Student: The target is a DUF6894 domain-containing protein from Alphaproteobacteria: MPHYHFNVHDGASTLDREGMFLADISAARRQAMLLAGALLEADTDKQRDGRPWLMEVTNQAGEALFRLDFKLTTNAFGPSAL

The starting antibody Fv, numbered sequentially along each chain, is: VH: QVQLTESGPGLVAPSQSLSITCTVSGFSLSRYRVHWVRQPPGKGLEWLVVIWAFGFTMYNSALKSRLSISKDNSKSQVFLKMNSLQTDDTAMYYCARSGDDYYWGQGTTLTVSS VL: DIELTQSPATLSVTPGDSVSLSCRASQSISELLHWYQQKSHESPRLLIKYATELVSGIPSRFSGSGSGTDFTLSINSVETEDFGMYFCQQQRSYPYTFGGGTKLEIK

Structure prediction before any mutation:
């Protein structure tokens, strides 16, 4: 069963040393969405404005398979957009 | 030398809350997951919750409404809270680090008795 | 939740006997099953990970087999230090569940 690692970069890098064994890359994508959703829900104040973060999912060899990129953009057309 | 040590109140009355601390050494909470597991006297093991290195948490669904986990990486401490205690919450409470091996603490006993 | 059923509940043997302990999952968990030993008043100790991988430092008389739903822990030539409780645990999906245990005791 393939082994996937869910690394988070949000100004600092947190490497997922343990990983998870999942059936295939489709399962890994679903797991990444679950993890990202939980993280975004928990970190409301630190991710409100402009700072991007991402989750990079790798195989056991450290090869990047896919990534999720997140950025909250507020007030892109505020007062200066008159 | 990976080491985990639980500390808690020992005896608690029903309906009160549990707060226990897992203090770790020999590894960083920024790199490893920590689990809480309990064992009622003379019975099997029940997994309660995990916290991942980057802060993701997953709770045993049967207990989720009563459990809360958090950690402080700089203090090497993981915190477990459980509300609305009942006598059947009496158990040994362990924290454990997963990874290549599981490292377990010695456990701390909680007795819920009126 | 994935249920694990261990059998027998108790196994009484003489040192030197060879034994097999069963763990059965309520649904397929592939090979994502671990075996623990727990002696009286001690924390659990991991013996076998991923159904068949002997943990470093565990005696070679311990072995694991199986996949899917049916798993076996085998102890060749039981020694006096082997008596105690044995638990299986699945890590296929949260919540990670344990079996009820098998007690290995001296006859």
């Amino acid at each position: 069963m393939p082994h996937y690692h869910f690394n988070v970069h949000d100004g600092a890098s947190t490497l997922d040393r343990e990983g998870m064994f999942l059936a295939d890359i489709s399962a890994a994508r679903r797991q990444a969405m679950l993890l990202a959703g939980a993280l975004l829900e928990a970190d409301t104040d630190k991710q409100r404005d402009g700072r991007p973060w991402l989750m990079e999912v790798t195989n056991q060899a450290g090869e990047a398979l896919f990534r999720l990129d997140f950025k909250l953009t507020t007030n892109a057309f505020g007062p200066s957009a008159l | 030398q990976v080491q985990l040590t639980e500390s808690g109140p020992g005896l608690v009355a029903p309906s009160q809350s549990l707060s226990i601390t897992c203090t770790v050494s020999g590894f960083s909470l920024s790199r490893y997951r920590v689990h809480w597991v309990r064992q009622p006297p003379g019975k099997g093991l029940e997994w309660l919750v995990v916290i991942w290195a980057f802060g993701f948490t997953m709770y045993n669904s049967a207990l989720k409404s009563r459990l809360s986990i958090s950690k402080d990486n700089s203090k090497s401490q993981v915190f477990l809270k459980m509300n609305s205690l009942q006598t059947d919450d009496t158990a040994m409470y362990y924290c454990a680090r997963s990874g290549d091996d599981y490292y377990w603490g010695q456990g701390t006993t909680l007795t819920v008795s009126s | 939740d994935i249920e694990l059923t261990q059998s027998p509940a108790t196994l009484s043997v003489t040192p030197g006997d060879s034994v097999s302990l069963s763990c059965r999952a309520s649904q397929s968990i592939s090979e994502l099953l671990h075996w623990y030993q727990q002696k009286s008043h001690e924390s659990p100790r991991l013996l076998i990970k991923y159904a068949t991988e002997l943990v470093s430092g565990i005696p070679s008389r311990f072995s694991g087999s199986g996949s899917g739903t049916d798993f076996t822990l085998s102890i060749n030539s039981v020694e006096t230090e082997d008596f105690g409780m044995y638990f299986c645990q699945q890590q296929r999906s949260y919540p990670y569940t344990f079996g009820g245990g098998t007690k290995l005791e001296i006859k």

The structures and binding effects are all computed, and none has been checked by experiment.

In the first round, what do heavy R31D and heavy F56T do?

Tutor: Together they are predicted to boost binding. Heavy R31 sat close to target R17, positive against positive, whereas D31 forms a salt bridge with it. Heavy T56 still rests on target L35 and A38, as the phenylalanine did, and heavy M58 now reaches target L34 and L35. Relieving the repulsion is a plausible cause, but this round cannot separate the changes. The pair becomes the template, the best design so far.

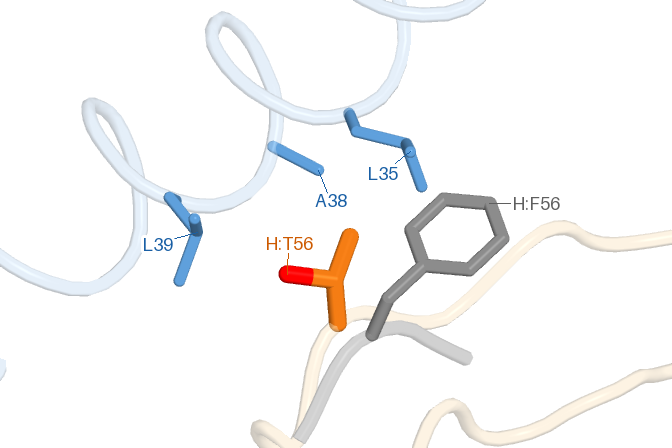
Heavy F56T beside target L35, A38 and L39, with the old side chain gray, the new one orange and target residues blue. These views use one predicted model apiece and draw its polar contacts as dashes; a bond that most other predictions lack is treated as absent in the text.

Student: What about heavy F54L with heavy G99R?

Tutor: Predicted affinity is lower, so the template stays. In CDR-H2, F54 lies against target V8, T14 and L35; leucine keeps V8 and T14 but trades L35 for L39. In CDR-H3, R99 presses against target E18 and bonds to its backbone, without forming a salt bridge. Either change could be responsible.

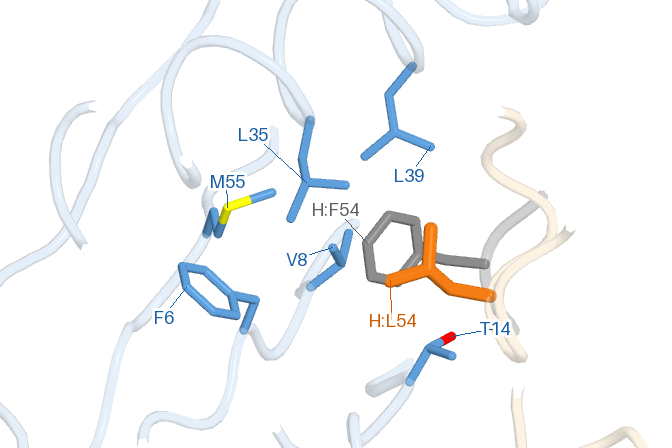
Heavy F54L with target F6, V8, T14, L35, L39 and M55.

Student: And heavy W52L?

Tutor: It is predicted to diminish binding sharply, and we keep the tryptophan. W52, in CDR-H2, spans target F6, M20 and L35, a hydrophobic patch drawn from a strand, a loop and a helix. With leucine, the antibody has no reliable modeled position on the target. Leucine is hydrophobic too, but probably too small to replace that broad ring.

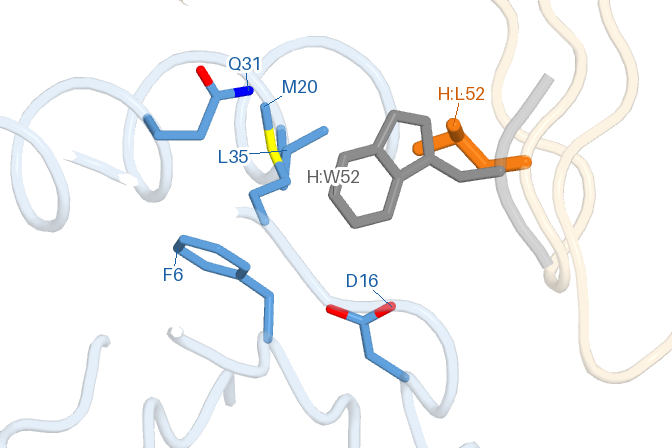
Heavy W52L with target F6, D16, M20, Q31 and L35.

Student: How does light L32N fare?

Tutor: Predicted affinity is essentially unchanged, and the template stands. Light L32, in CDR-L1, leans on target M1 and F21, while the polar asparagine only grazes them. This hydrophobic contact seems to contribute little.

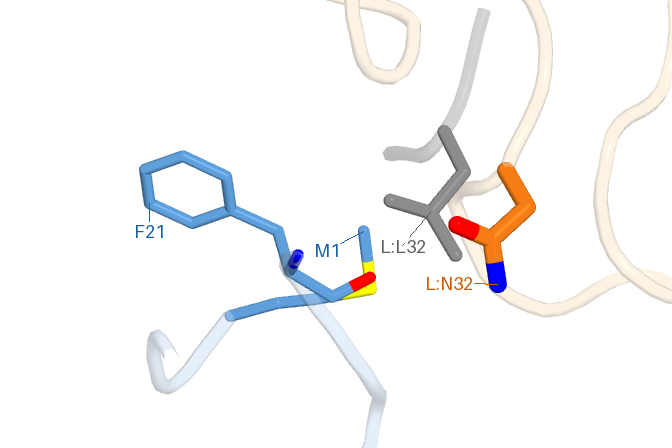
Light L32N beside target M1 and F21.

Student: Suppose light L32N comes with heavy D31R.

Tutor: Then predicted affinity is far lower, and neither is kept. No dependable bound arrangement emerges. Since light L32N alone made little difference, the evidence points to heavy D31R, which replaces the salt bridge to target R17 with a like charge.

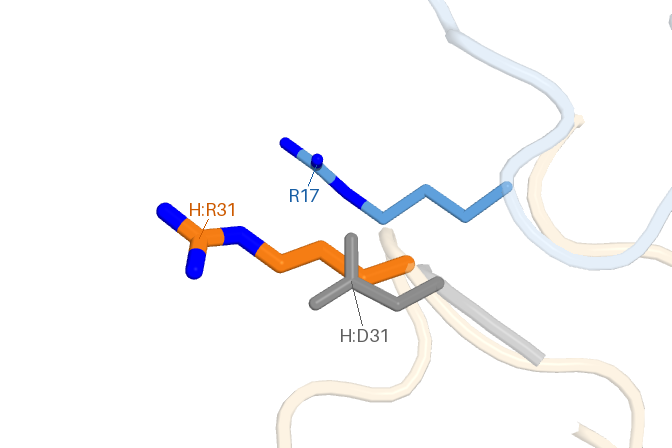
Heavy D31R beside target R17.

Student: What happens with heavy R33Y and heavy W52L?

Tutor: The pair is predicted to diminish binding greatly and is dropped. Again the modeled complex is uncertain. R33, in CDR-H1, forms salt bridges with target D16 and E18 and a hydrogen bond to the backbone of G19, and neutral tyrosine cannot supply that charge. But W52L was very costly by itself, so we cannot judge R33Y from this.

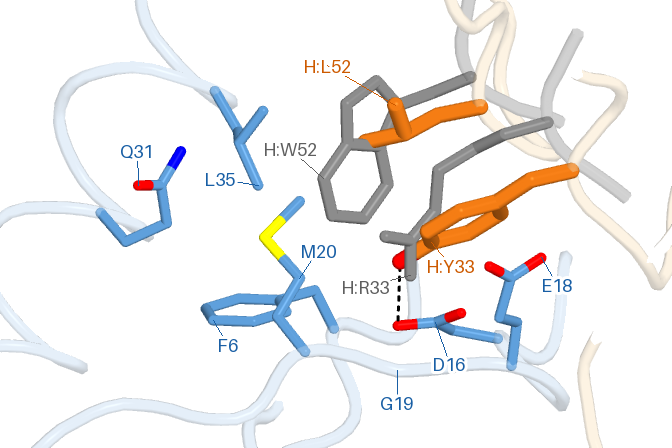
Heavy R33Y and W52L with target F6, D16, E18, G19, M20, Q31 and L35.

Student: And heavy W52F?

Tutor: Predicted affinity is lower, though the drop is smaller than with leucine. Phenylalanine holds on to target L35 but loses F6 and M20. An aromatic ring appears to help, with the larger tryptophan needed to cover the patch. W52 stays.

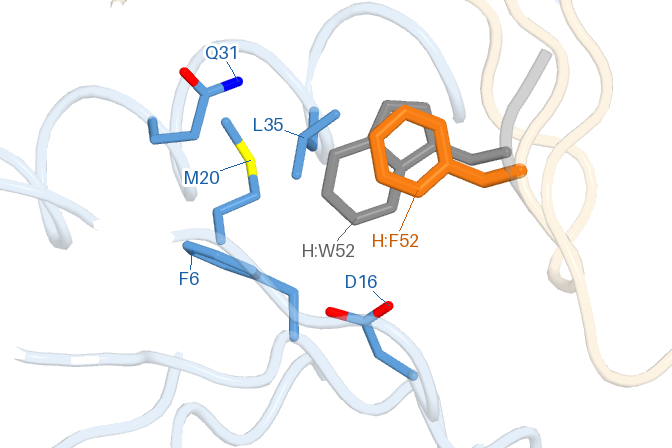
Heavy W52F with target F6, D16, M20, Q31 and L35.

Student: In CDR-L3, what do light Y94L and light Y96V do?

Tutor: They are predicted to diminish binding severely, so both tyrosines remain. Light Y94 hydrogen-bonds to target Q31, and light Y96 just brushes target M20. Without them, the antibody cannot be placed with confidence. The rings may also support the loop's shape, but we cannot tell which matters more.

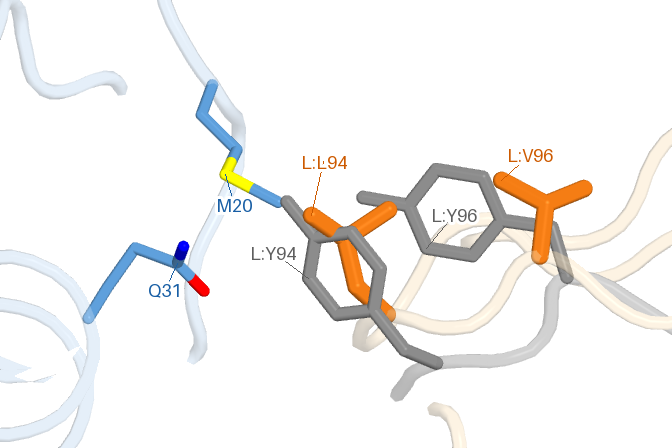
Light Y94L and Y96V with target M20 and Q31.

Student: What about heavy S28R?

Tutor: This is predicted to boost binding, and it joins the template. Neither serine nor arginine makes lasting contact with the target from this CDR-H1 position. Elsewhere, heavy T56 gains a hydrogen bond to the backbone of target L35, light Y94 swaps its bond to target Q31 for contact with M20, and light R92 no longer sits near the like-charged target R30. The contacts do not show how the change brings this about.

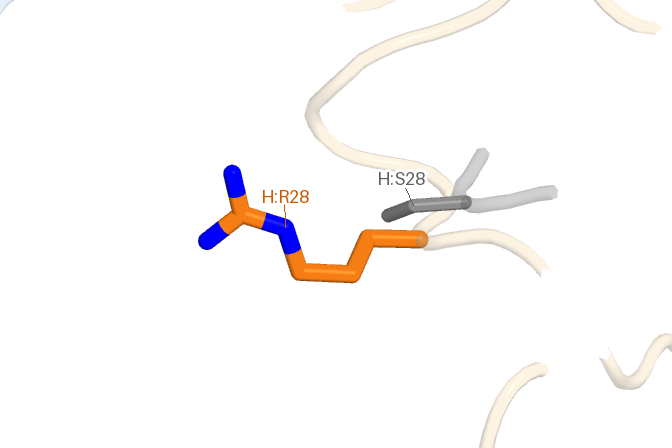
Heavy S28R, with no target residue close enough to draw.

Student: And heavy F54L by itself?

Tutor: Predicted affinity is much lower, so F54 stays. In this template its ring contacts target F6, V8, T14, L35 and M55. Leucine keeps V8 and T14 and picks up L39, but loses F6, L35 and M55. It probably cannot fill this largely hydrophobic site between strands and helix.

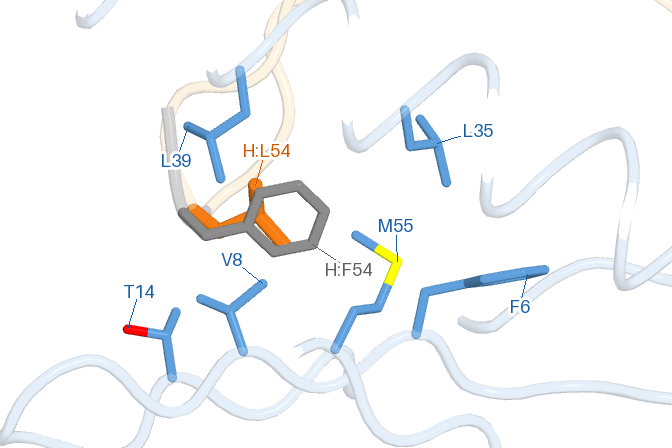
Heavy F54L with target F6, V8, T14, L35, L39 and M55.

Student: How about heavy M58K?

Tutor: Predicted binding holds about level, and the template keeps methionine. M58, in CDR-H2, rests on target L34 and L35, whereas lysine only skims them and A38. Heavy T56 gains contact with target L39, including a backbone hydrogen bond, which may offset the loss.

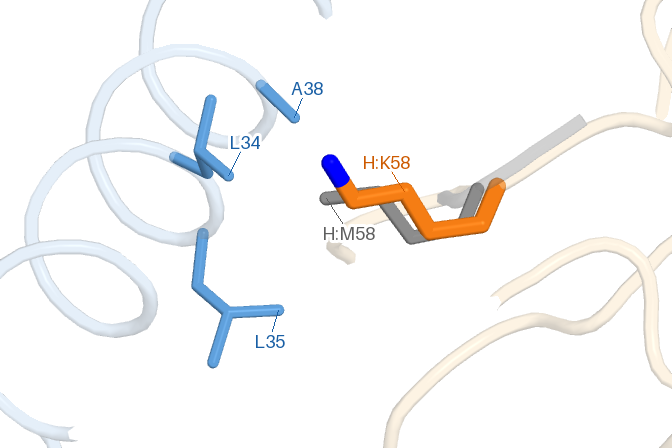
Heavy M58K beside target L34, L35 and A38.

Student: What do heavy Y32F and light L32N do together?

Tutor: They are predicted to diminish binding, and both are set aside. Heavy Y32 only grazes target R17, and phenylalanine is similarly loose against R17 and E18. Light N32 touches target M1 and bonds to the backbone of F21, while light R92 comes near target R30 again. Light L32N was neutral on an earlier template, which hints that the lost tyrosine hydroxyl matters, but heavy Y32F is not isolated here.

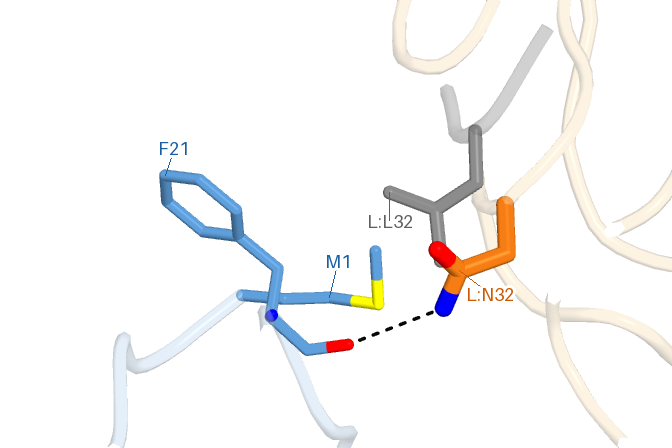
Light L32N beside target M1 and F21.

Student: And heavy T56G?

Tutor: Predicted affinity is far higher, and this becomes the template. Threonine sat against target L35 and bonded to its backbone, while glycine hardly touches it. However, heavy F54 gains contact with target L39, and light R92 replaces light L32 against target M1. Glycine's small size and flexible backbone may let CDR-H2 settle better against the helix, outweighing the lost bond.

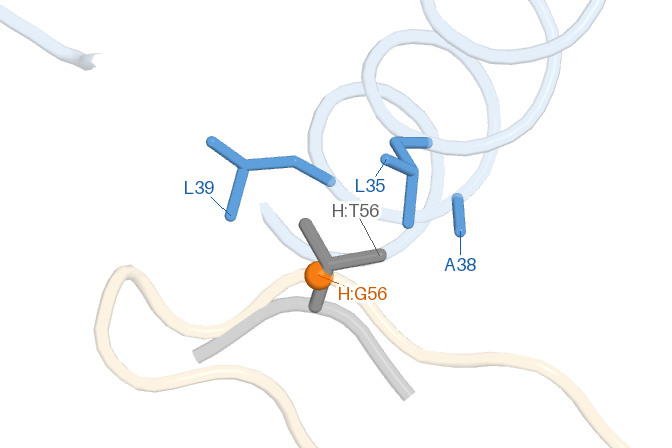
Heavy T56G beside target L35, A38 and L39.

Student: What does heavy R33I do?

Tutor: It is predicted to diminish binding steeply, so R33 stays. Isoleucine still touches target E18, but the salt bridges to D16 and E18 and the bond to the G19 backbone are gone. This acidic loop seems to need a positive, hydrogen-bonding partner.

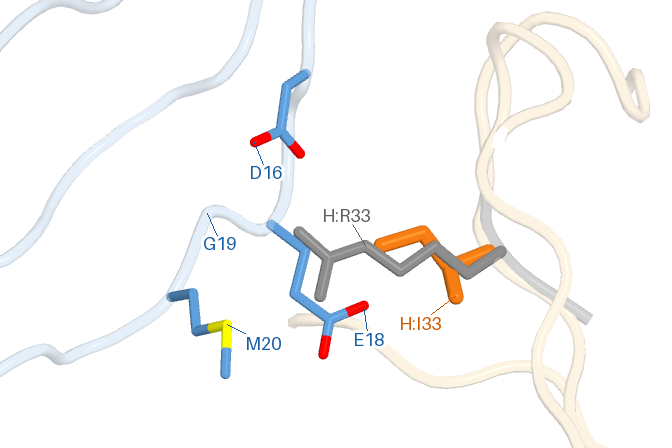
Heavy R33I with target D16, E18, G19 and M20.

Student: And heavy T57I with light Y94H?

Tutor: Predicted affinity is lower, and neither is carried forward. Heavy T57 brushes target L35 and A38, and isoleucine brushes only A38. Light Y94 lies against target M20, whereas the smaller histidine makes just glancing contact with M20 and Q31. That loosening could explain the result, though the changes are not separated.

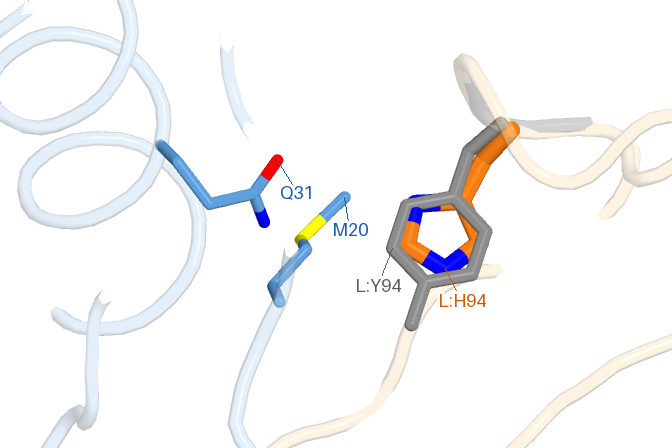
Light Y94H beside target M20 and Q31.

Student: Which design comes out best overall?

Tutor: The template carrying heavy S28R, R31D and F56G, the last reached by way of threonine. Its modeled interface is confident, and its predicted affinity is far higher than the starting antibody's.

Its sequence is: VH: QVQLTESGPGLVAPSQSLSITCTVSGFRLSDYRVHWVRQPPGKGLEWLVVIWAFGGTMYNSALKSRLSISKDNSKSQVFLKMNSLQTDDTAMYYCARSGDDYYWGQGTTLTVSS VL: DIELTQSPATLSVTPGDSVSLSCRASQSISELLHWYQQKSHESPRLLIKYATELVSGIPSRFSGSGSGTDFTLSINSVETEDFGMYFCQQQRSYPYTFGGGTKLEIK

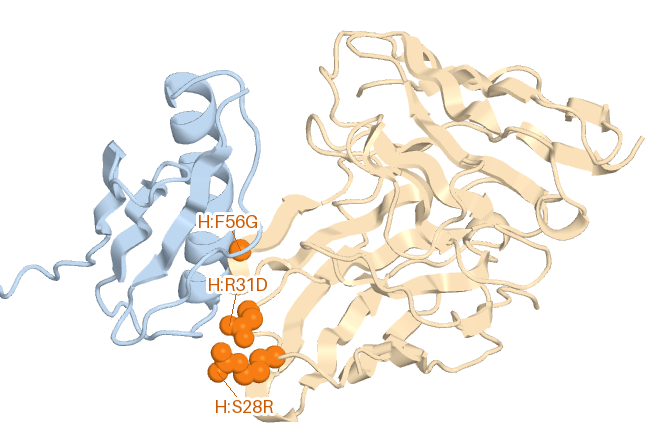
The final complex, with the target pale blue, the binder pale orange and side chains that differ from the start shown as orange spheres.

Student: So what does this target want from a binder?

Tutor: The predictions favor large aromatics on its hydrophobic face: tryptophan at heavy 52 over target F6, M20 and L35, and phenylalanine at heavy 54 against target V8, T14, L35, L39 and M55. Beside them, they favor glycine at heavy 56. On the charged loop they favor opposite charges, with arginine at heavy 33 for target D16 and E18, and aspartate at heavy 31 near target R17.

Arginine at heavy 28 also helps in the models, for unclear reasons. The tyrosines at light 94 and 96 and heavy 32 look worth keeping, though each was only changed alongside something else, while light 32 and heavy 58 tolerate the polar replacements tried. The predictions argue against shrinking heavy 52 or 54, removing the charge at heavy 33, or facing target R17 with another arginine.